Designing a minibinder against a DUF982 domain-containing protein

The target is a DUF982 domain-containing protein.

Target sequence: MLITHGISNHRILGADELAFLCQAFDAACLVNGDPSADAEVMAKAIIVTYERGVTNEKELVEGAILSASARRVDM

Starting minibinder: LSPRARPAIFLYALYQRTMEEAVAVEAAEEAEEGEEAAEGEESAMRRIRRQLRVIINTAKRAGLQDLLDRMEREAPSRRLRRLFRRIRRQ

Computed backbone of the complex, before any changes:
């Protein structure tokens, strides 16, 4: 398996993967509370984290919540 | 958030990331100039089309017409907007 550096993540998120990531997103929103600004940050974090190779739902949820919390601290 | 807002937010984030990649592919095609682009670049745009199809079909099944309208309006180039519209009509 050949992985191309830097130019593109050639991985396509299919319908099953999208459903799984939406499930992780829903869980993160439930735990964090969900003002819309936090939701956007968490959605992006889940996508980026998944593209880096993290496939564990709890890790995706935790990373999303931490991203939203880090943003609030910077305020 | 409402049950419809959460899936829309997630799909929109994925759409944005997909279109960021699409812009990079377009820029690479313009720099190459002259032919149908390198085989690898053709493959990259094909991948983008497949990802957009998944996003659009998911939004259609969820009844998220306002999201589809927003994504189409915000497409970053006329070429990508036409691509989006073509997939949406399928």
């Amino acid at each position: 398996m050949l992985i191309t550096h830097g130019i593109s993540n050639h991985r396509i998120l299919g319908a099953d993967e999208l459903a799984f990531l939406c499930q992780a997103f829903d869980a993160a929103c439930l735990v964090n509370g969900d003002p819309s600004a936090d939701a956007e940050v968490m959605a992006k974090a889940i996508i980026v984290t998944y593209e880096r190779g993290v496939t564990n739902e709890k890790e995706l949820v935790e990373g999303a919540i931490l991203s939203a919390s880090a943003r609030r601290v910077d305020m | 958030l409402s049950p419809r807002a959460r899936p829309a937010i997630f799909l929109y984030a994925l759409y944005q990331r997909t279109m960021e990649e699409a812009v990079a592919v377009e820029a690479a095609e313009e720099a190459e100039e002259g032919e149908e682009a390198a085989e690898g670049e053709e493959s990259a745009m094909r991948r983008i089309r497949r990802q957009l199809r998944v996003i659009i079909n998911t939004a259609k099944r969820a009844g998220l017409q306002d999201l589809l309208d927003r994504m189409e309006r915000e497409a970053p180039s006329r070429r990508l907007r036409r691509l989006f519209r073509r997939i949406r009509r399928q």

All structures and binding effects here are predictions from modelled interfaces, not measurements.

Problem. The current lead is the starting binder. Its F10, in the first helix, sits among the target's L18, L21, C22, F25, A43, I46 and I47. Nearby L11 touches target L18, and V54, in the second helix, rests on target G14. What happens with F10->M, L11->K and V54->S together?

Solution. Computed binding goes down. M10 misses target L18 and L21, K11 only grazes L18, and S54 trades its packing for a hydrogen bond to the target's L13 backbone. Thinner nonpolar cover around L18 may be the cost, though no single swap can be blamed.

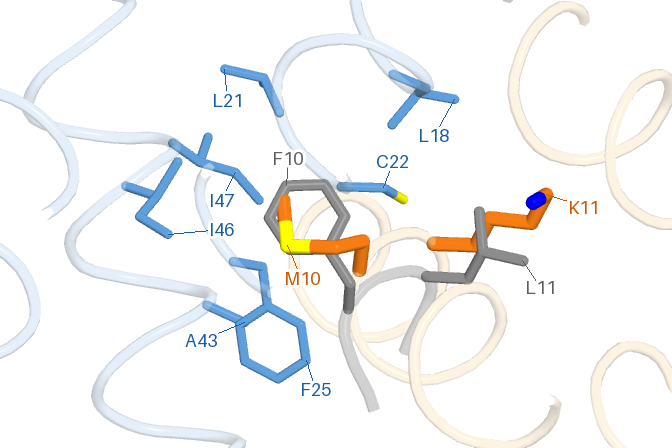
F10->M and L11->K beside target L18, L21, F25 and I47, with old side chains gray, new ones orange and target residues blue. Only one of the repeated predictions is pictured each time, with dashes for its possible hydrogen bonds; only those that persist from model to model count as bonds in the text.

Problem. Binder Q51 lies against target I12 and L13 and hydrogen-bonds to the L13 backbone, while binder E21 just brushes target S8. How does a mutant with F10->W, E21->T and Q51->R fare?

Solution. It is expected to hurt badly. R51 bonds to the backbone of both target I12 and L13, and T21 makes little contact, but W10 loses target L18 and I46. The larger ring may fit the pocket poorly, although the other swaps could contribute.

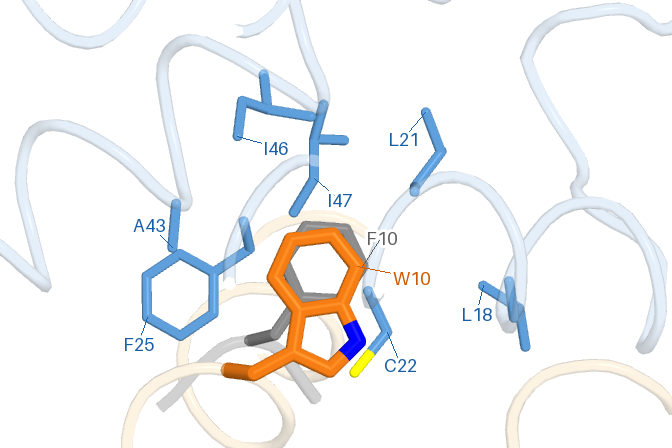
F10->W among target L18, L21, C22, F25, I46 and I47.

Problem. Binder G40, in the second helix, has no lasting contact with the target. Does G40->A matter?

Solution. Predicted binding is essentially unchanged, and the lead stays. A40 only skims target T4. Alanine generally suits a helix better than glycine, but no benefit shows here.

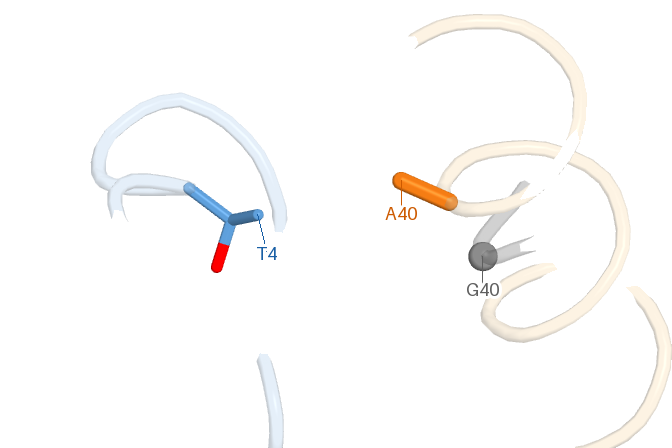
G40->A near target T4.

Problem. Binder R6 lies along target F25, D26 and C29 and forms a salt bridge with D34, while binder R17 pairs with target E51. What follows from R6->L, F10->Y and R17->L?

Solution. The combination is computed to be very unfavorable. The mutant has no reliable placement on the target, so its contacts cannot be read. Removing the salt-bridging charges and bringing a hydroxyl to a nonpolar pocket are both plausible causes.

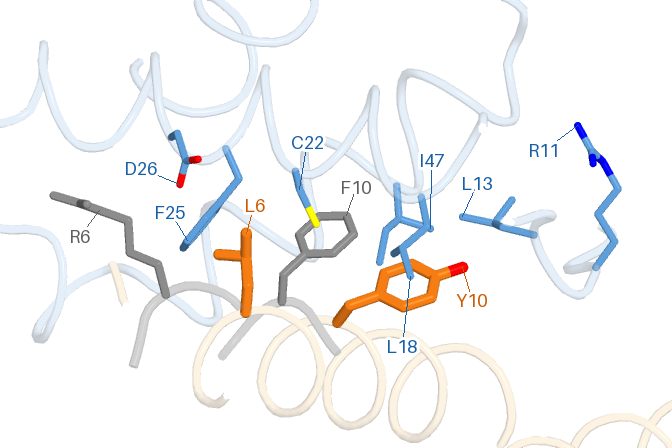
F10->Y and R6->L with target L18, C22, F25, D26 and I47.

Problem. Binder V54 rests on G14, in a target loop. What does a larger side chain do there, with V54->F alone?

Solution. This mutant is inferior by the score. F54 reaches target L13, G14, A15 and L18, but binder L11 and T58 both lose L18. The ring probably displaces its neighbors, so touching more of the target need not mean fitting better.

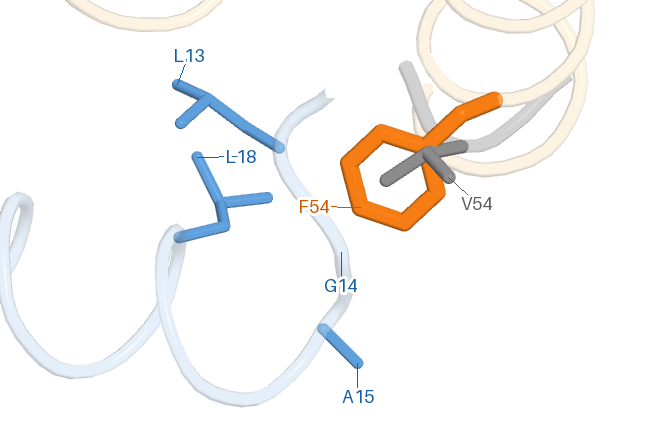
V54->F against target L13, G14, A15 and L18.

Problem. Binder L14 touches target L13 and I47, and binder Q51 and V54 line the target loop around L13. How do L14->F, Q51->K and V54->F work together?

Solution. Computed binding falls steeply, and the model cannot settle on an arrangement for the pair. V54->F is already a liability alone. A second ring may add crowding, and lysine may not reproduce glutamine's backbone hydrogen bond.

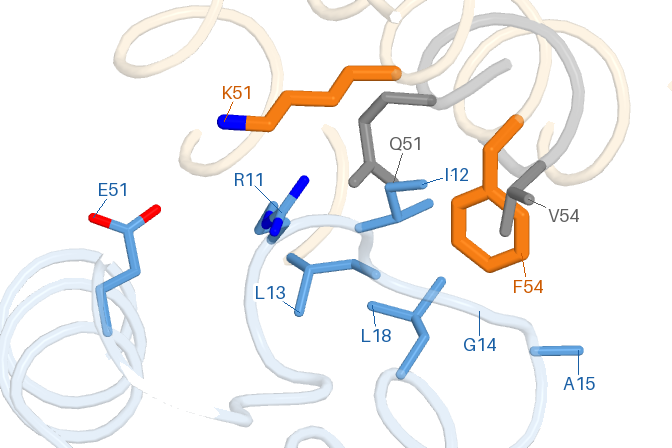
V54->F and Q51->K by target I12, L13, G14 and L18.

Problem. Binder L1 touches target D34 and makes a backbone hydrogen bond with it, and R6 pairs with the same aspartate. Binder I9 meets target F25, A39 and E40. What is the effect of L1->I, R6->I and I9->V?

Solution. These swaps are expected to hurt a great deal. V9 keeps the same partners, but I1 loses its hold and I6 contacts only target C22. Letting go of D34 is a likely cause, though the swaps are not separated.

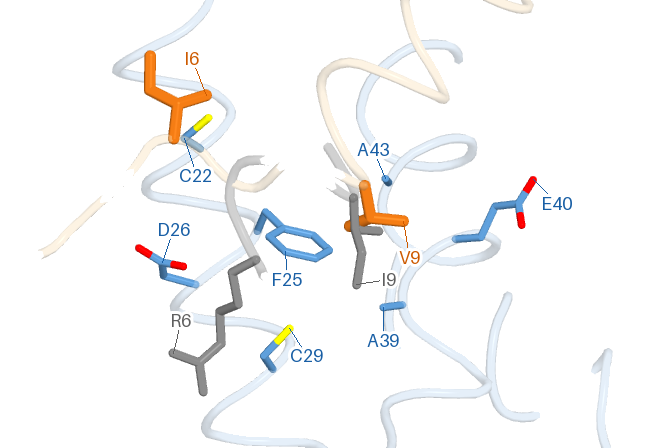
I9->V and R6->I near target C22, F25, D26, A39 and E40.

Problem. Binder Q16, in the first helix, makes only glancing contact with target K44. What does Q16->E do?

Solution. The prediction hardly moves, and the swap is not kept. E16 forms no salt bridge with target K44 and lies near the like-charged target E40. Attraction and repulsion may cancel, or the position may be too peripheral to matter.

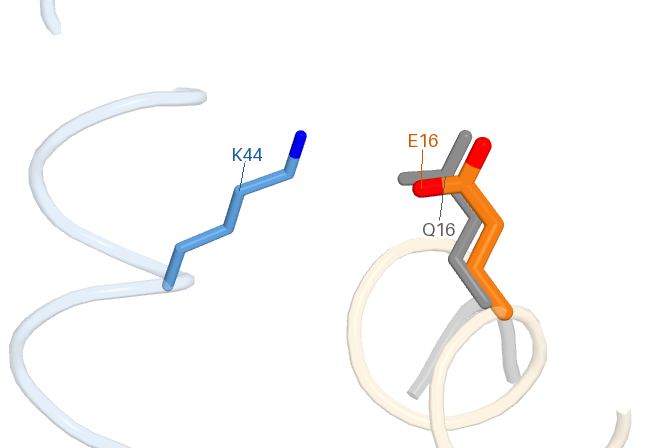
Q16->E beside target K44.

Problem. Binder A13 lightly touches A43, K44 and I47 on a target helix. What happens when A13->G removes its methyl group?

Solution. The swap is computed to be unfavorable. G13 retains only a faint contact with target I47, and binder R17 shifts its packing from target E51 to I47. The methyl probably fills a small space, and glycine may also loosen the binder's helix.

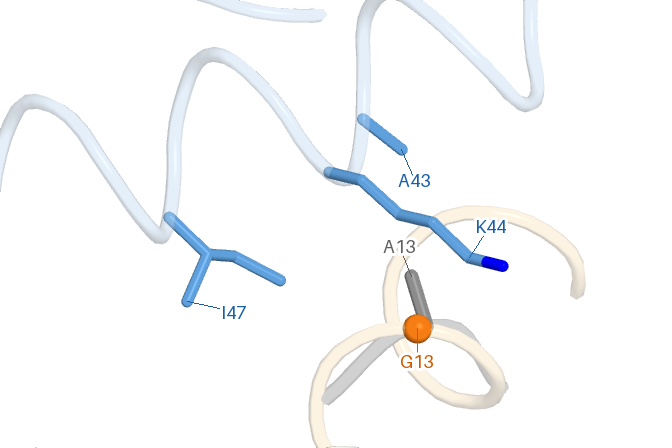
A13->G facing target A43, K44 and I47.

Problem. What about the opposite change in size at that lightly touching alanine, A13->F?

Solution. Computed binding drops here too. F13 presses on target K44 and I47, while binder F10 and L11 lose target L18 and binder I9 loses target E40. The ring seems to wedge the helix out of place. Together, the two swaps suggest room for about a methyl group.

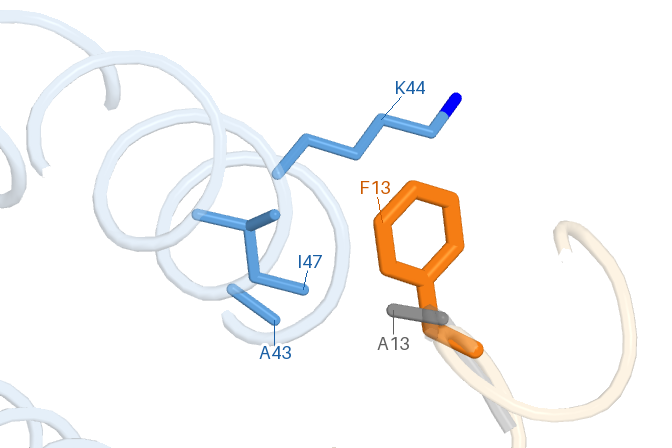
A13->F facing target A43, K44 and I47.

Problem. Binder F10 occupies the pocket lined by target L21, F25, I46 and their neighbors. How does F10->R fare alone?

Solution. It is expected to hurt severely, and no trustworthy bound structure emerges. Arginine is long enough to enter, but burying its charge among nonpolar side chains is probably too costly.

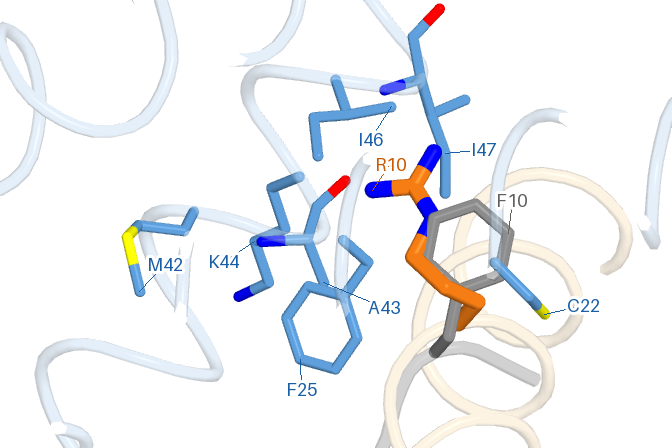
F10->R, laid onto the earlier design's pose, with target C22, F25, A43, I46 and I47.

Problem. Binder R47, in the second helix, touches target H10 and I12. What if R47->E joins F10->M in the pocket and R17->I at the salt bridge to target E51?

Solution. The result is about level by the score, so the lead is retained. M10 keeps the pocket contacts except target L18, I17 lies on target K44 and I47, and E47 still touches target I12. Binder Q16 also gains a hydrogen bond to target K44. Methionine appears tolerable in this setting, and new packing may offset the lost salt bridge.

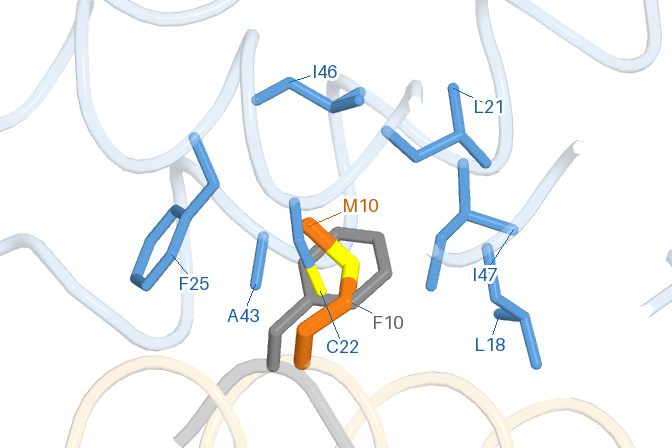
F10->M among target L18, L21, C22, F25, I46 and I47.

Problem. Back at the binder valine that rests on target G14, what does V54->R bring?

Solution. Predicted binding weakens. R54 still touches target G14 and adds a hydrogen bond to the L13 backbone, while binder E21 comes close to the like-charged target E51. The contacts do not clearly explain the loss, but with the serine and phenylalanine mutants, they suggest that a compact nonpolar residue suits this spot.

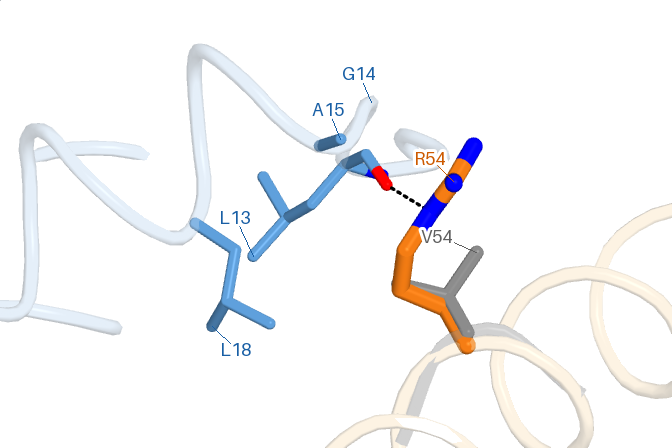
V54->R by target L13, G14, A15 and L18.

Problem. Along the binder's first helix, F10 fills the pocket, A13 skims target A43, K44 and I47, and R17 pairs with target E51. What comes of F10->A, A13->V and R17->F?

Solution. The mutant is far inferior by the score. V13 and F17 both settle against target K44 and I47, but A10 scarcely reaches the pocket walls. Packing at the rim probably cannot repay an emptied pocket, though the lost salt bridge may also count.

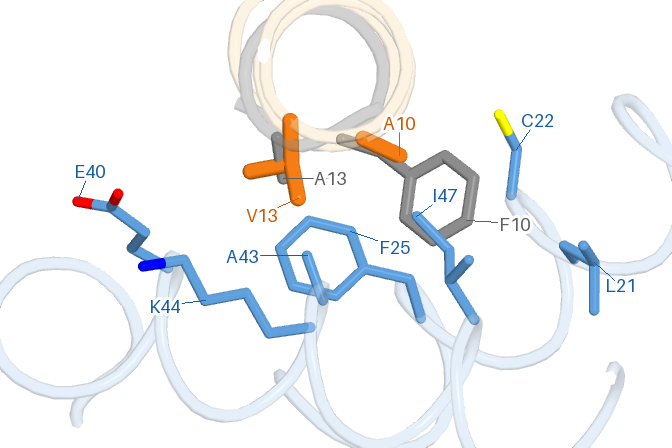
F10->A and A13->V with target L21, F25, A43, K44 and I47.

Problem. In the binder's second helix, G40 has no steady partner, R50 lies on target I12 and T58 touches target L18. How do G40->A, R50->L and T58->A fare?

Solution. Computed binding goes up, and this mutant becomes the current lead, with all three swaps carried forward. A40 stays clear of the target, L50 rests on target I12, and A58 only grazes target L18. Leucine may be a better nonpolar match for I12, and the alanines may steady the helix. G40->A is neutral alone, and the gain cannot be assigned to one swap.

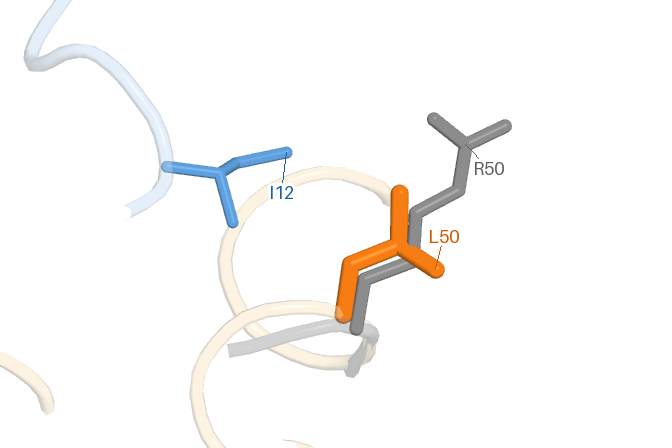
R50->L against target I12.

Problem. Binder P7, early in the first helix, has no consistent contact with the target. What does P7->R do to the current lead?

Solution. The swap is computed to be favorable and joins the lead. R7 reaches target C22, although binder I9 loses target F25. The long side chain probably supplies packing that proline could not. Its charge may also suit the acidic surface around target D26, though it makes no salt bridge.

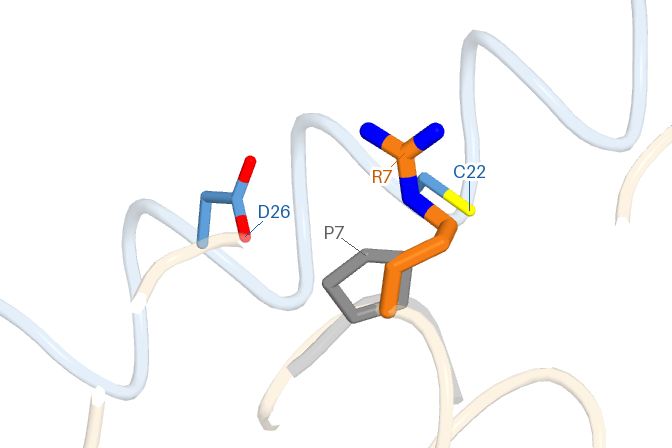
P7->R near target C22 and D26.

Problem. In the current lead, binder R6 lies on target F25 and C29 and forms salt bridges with D26 and D34. What is the effect of R6->S?

Solution. It is expected to hurt, so R6 stays. S6 touches target F25 and hydrogen-bonds to D26, and binder I9 regains F25, but the salt bridges and the C29 contact are gone. Arginine's charge and reach both seem useful, consistent with the poor predictions for mutants carrying leucine or isoleucine here.

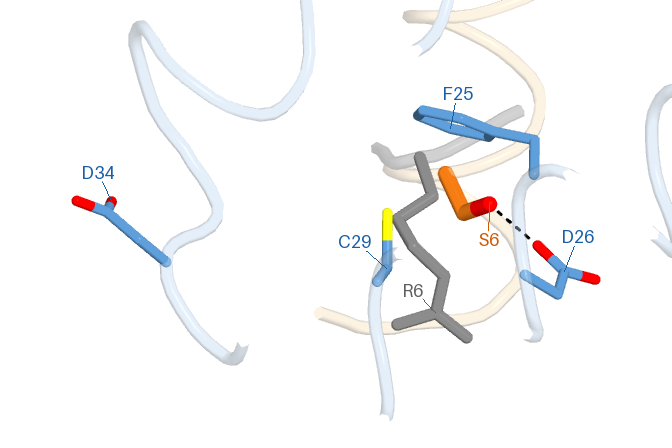
R6->S with target F25, D26, C29 and D34.

The best design overall carries P7->R, G40->A, R50->L and T58->A. Its modelled interface is confident, and its predicted binding is far better than that of the starting binder.

Final sequence: LSPRARRAIFLYALYQRTMEEAVAVEAAEEAEEGEEAAEAEESAMRRIRLQLRVIINAAKRAGLQDLLDRMEREAPSRRLRRLFRRIRRQ

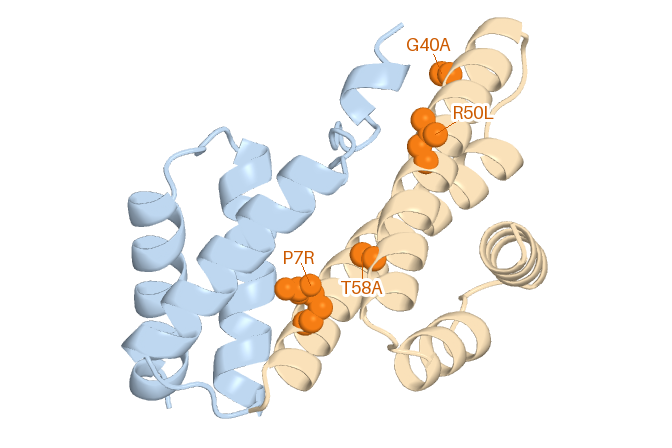
The final complex, with the target pale blue, the binder pale orange and side chains that differ from the start as orange spheres.

The predictions favor a large nonpolar side chain at binder position 10, filling the pocket formed by target L18, L21, C22, F25, A43, I46 and I47. Phenylalanine is the best supported, and methionine is tolerated in one combination. Binder I9, L11 and L14 supply the surrounding nonpolar packing, and position 13 does best as alanine.

At the acidic end of the site, the predictions favor arginine at binder position 6, pairing with target D26 and D34, and another at position 7, lying on target C22. Binder R17 pairs with target E51, but appears replaceable in at least one setting. Along the target loop from I12 to G14, the favored design offers L50 for packing, Q51 for a backbone hydrogen bond and a compact V54.

The predictions argue against charging or emptying the pocket, and mutants with tryptophan or tyrosine there also fare poorly, though always alongside other swaps. They likewise discourage removing the binder's R6, placing glycine at its position 13, or putting bulky side chains at 13 or 54, where added contacts can come at the expense of the overall fit.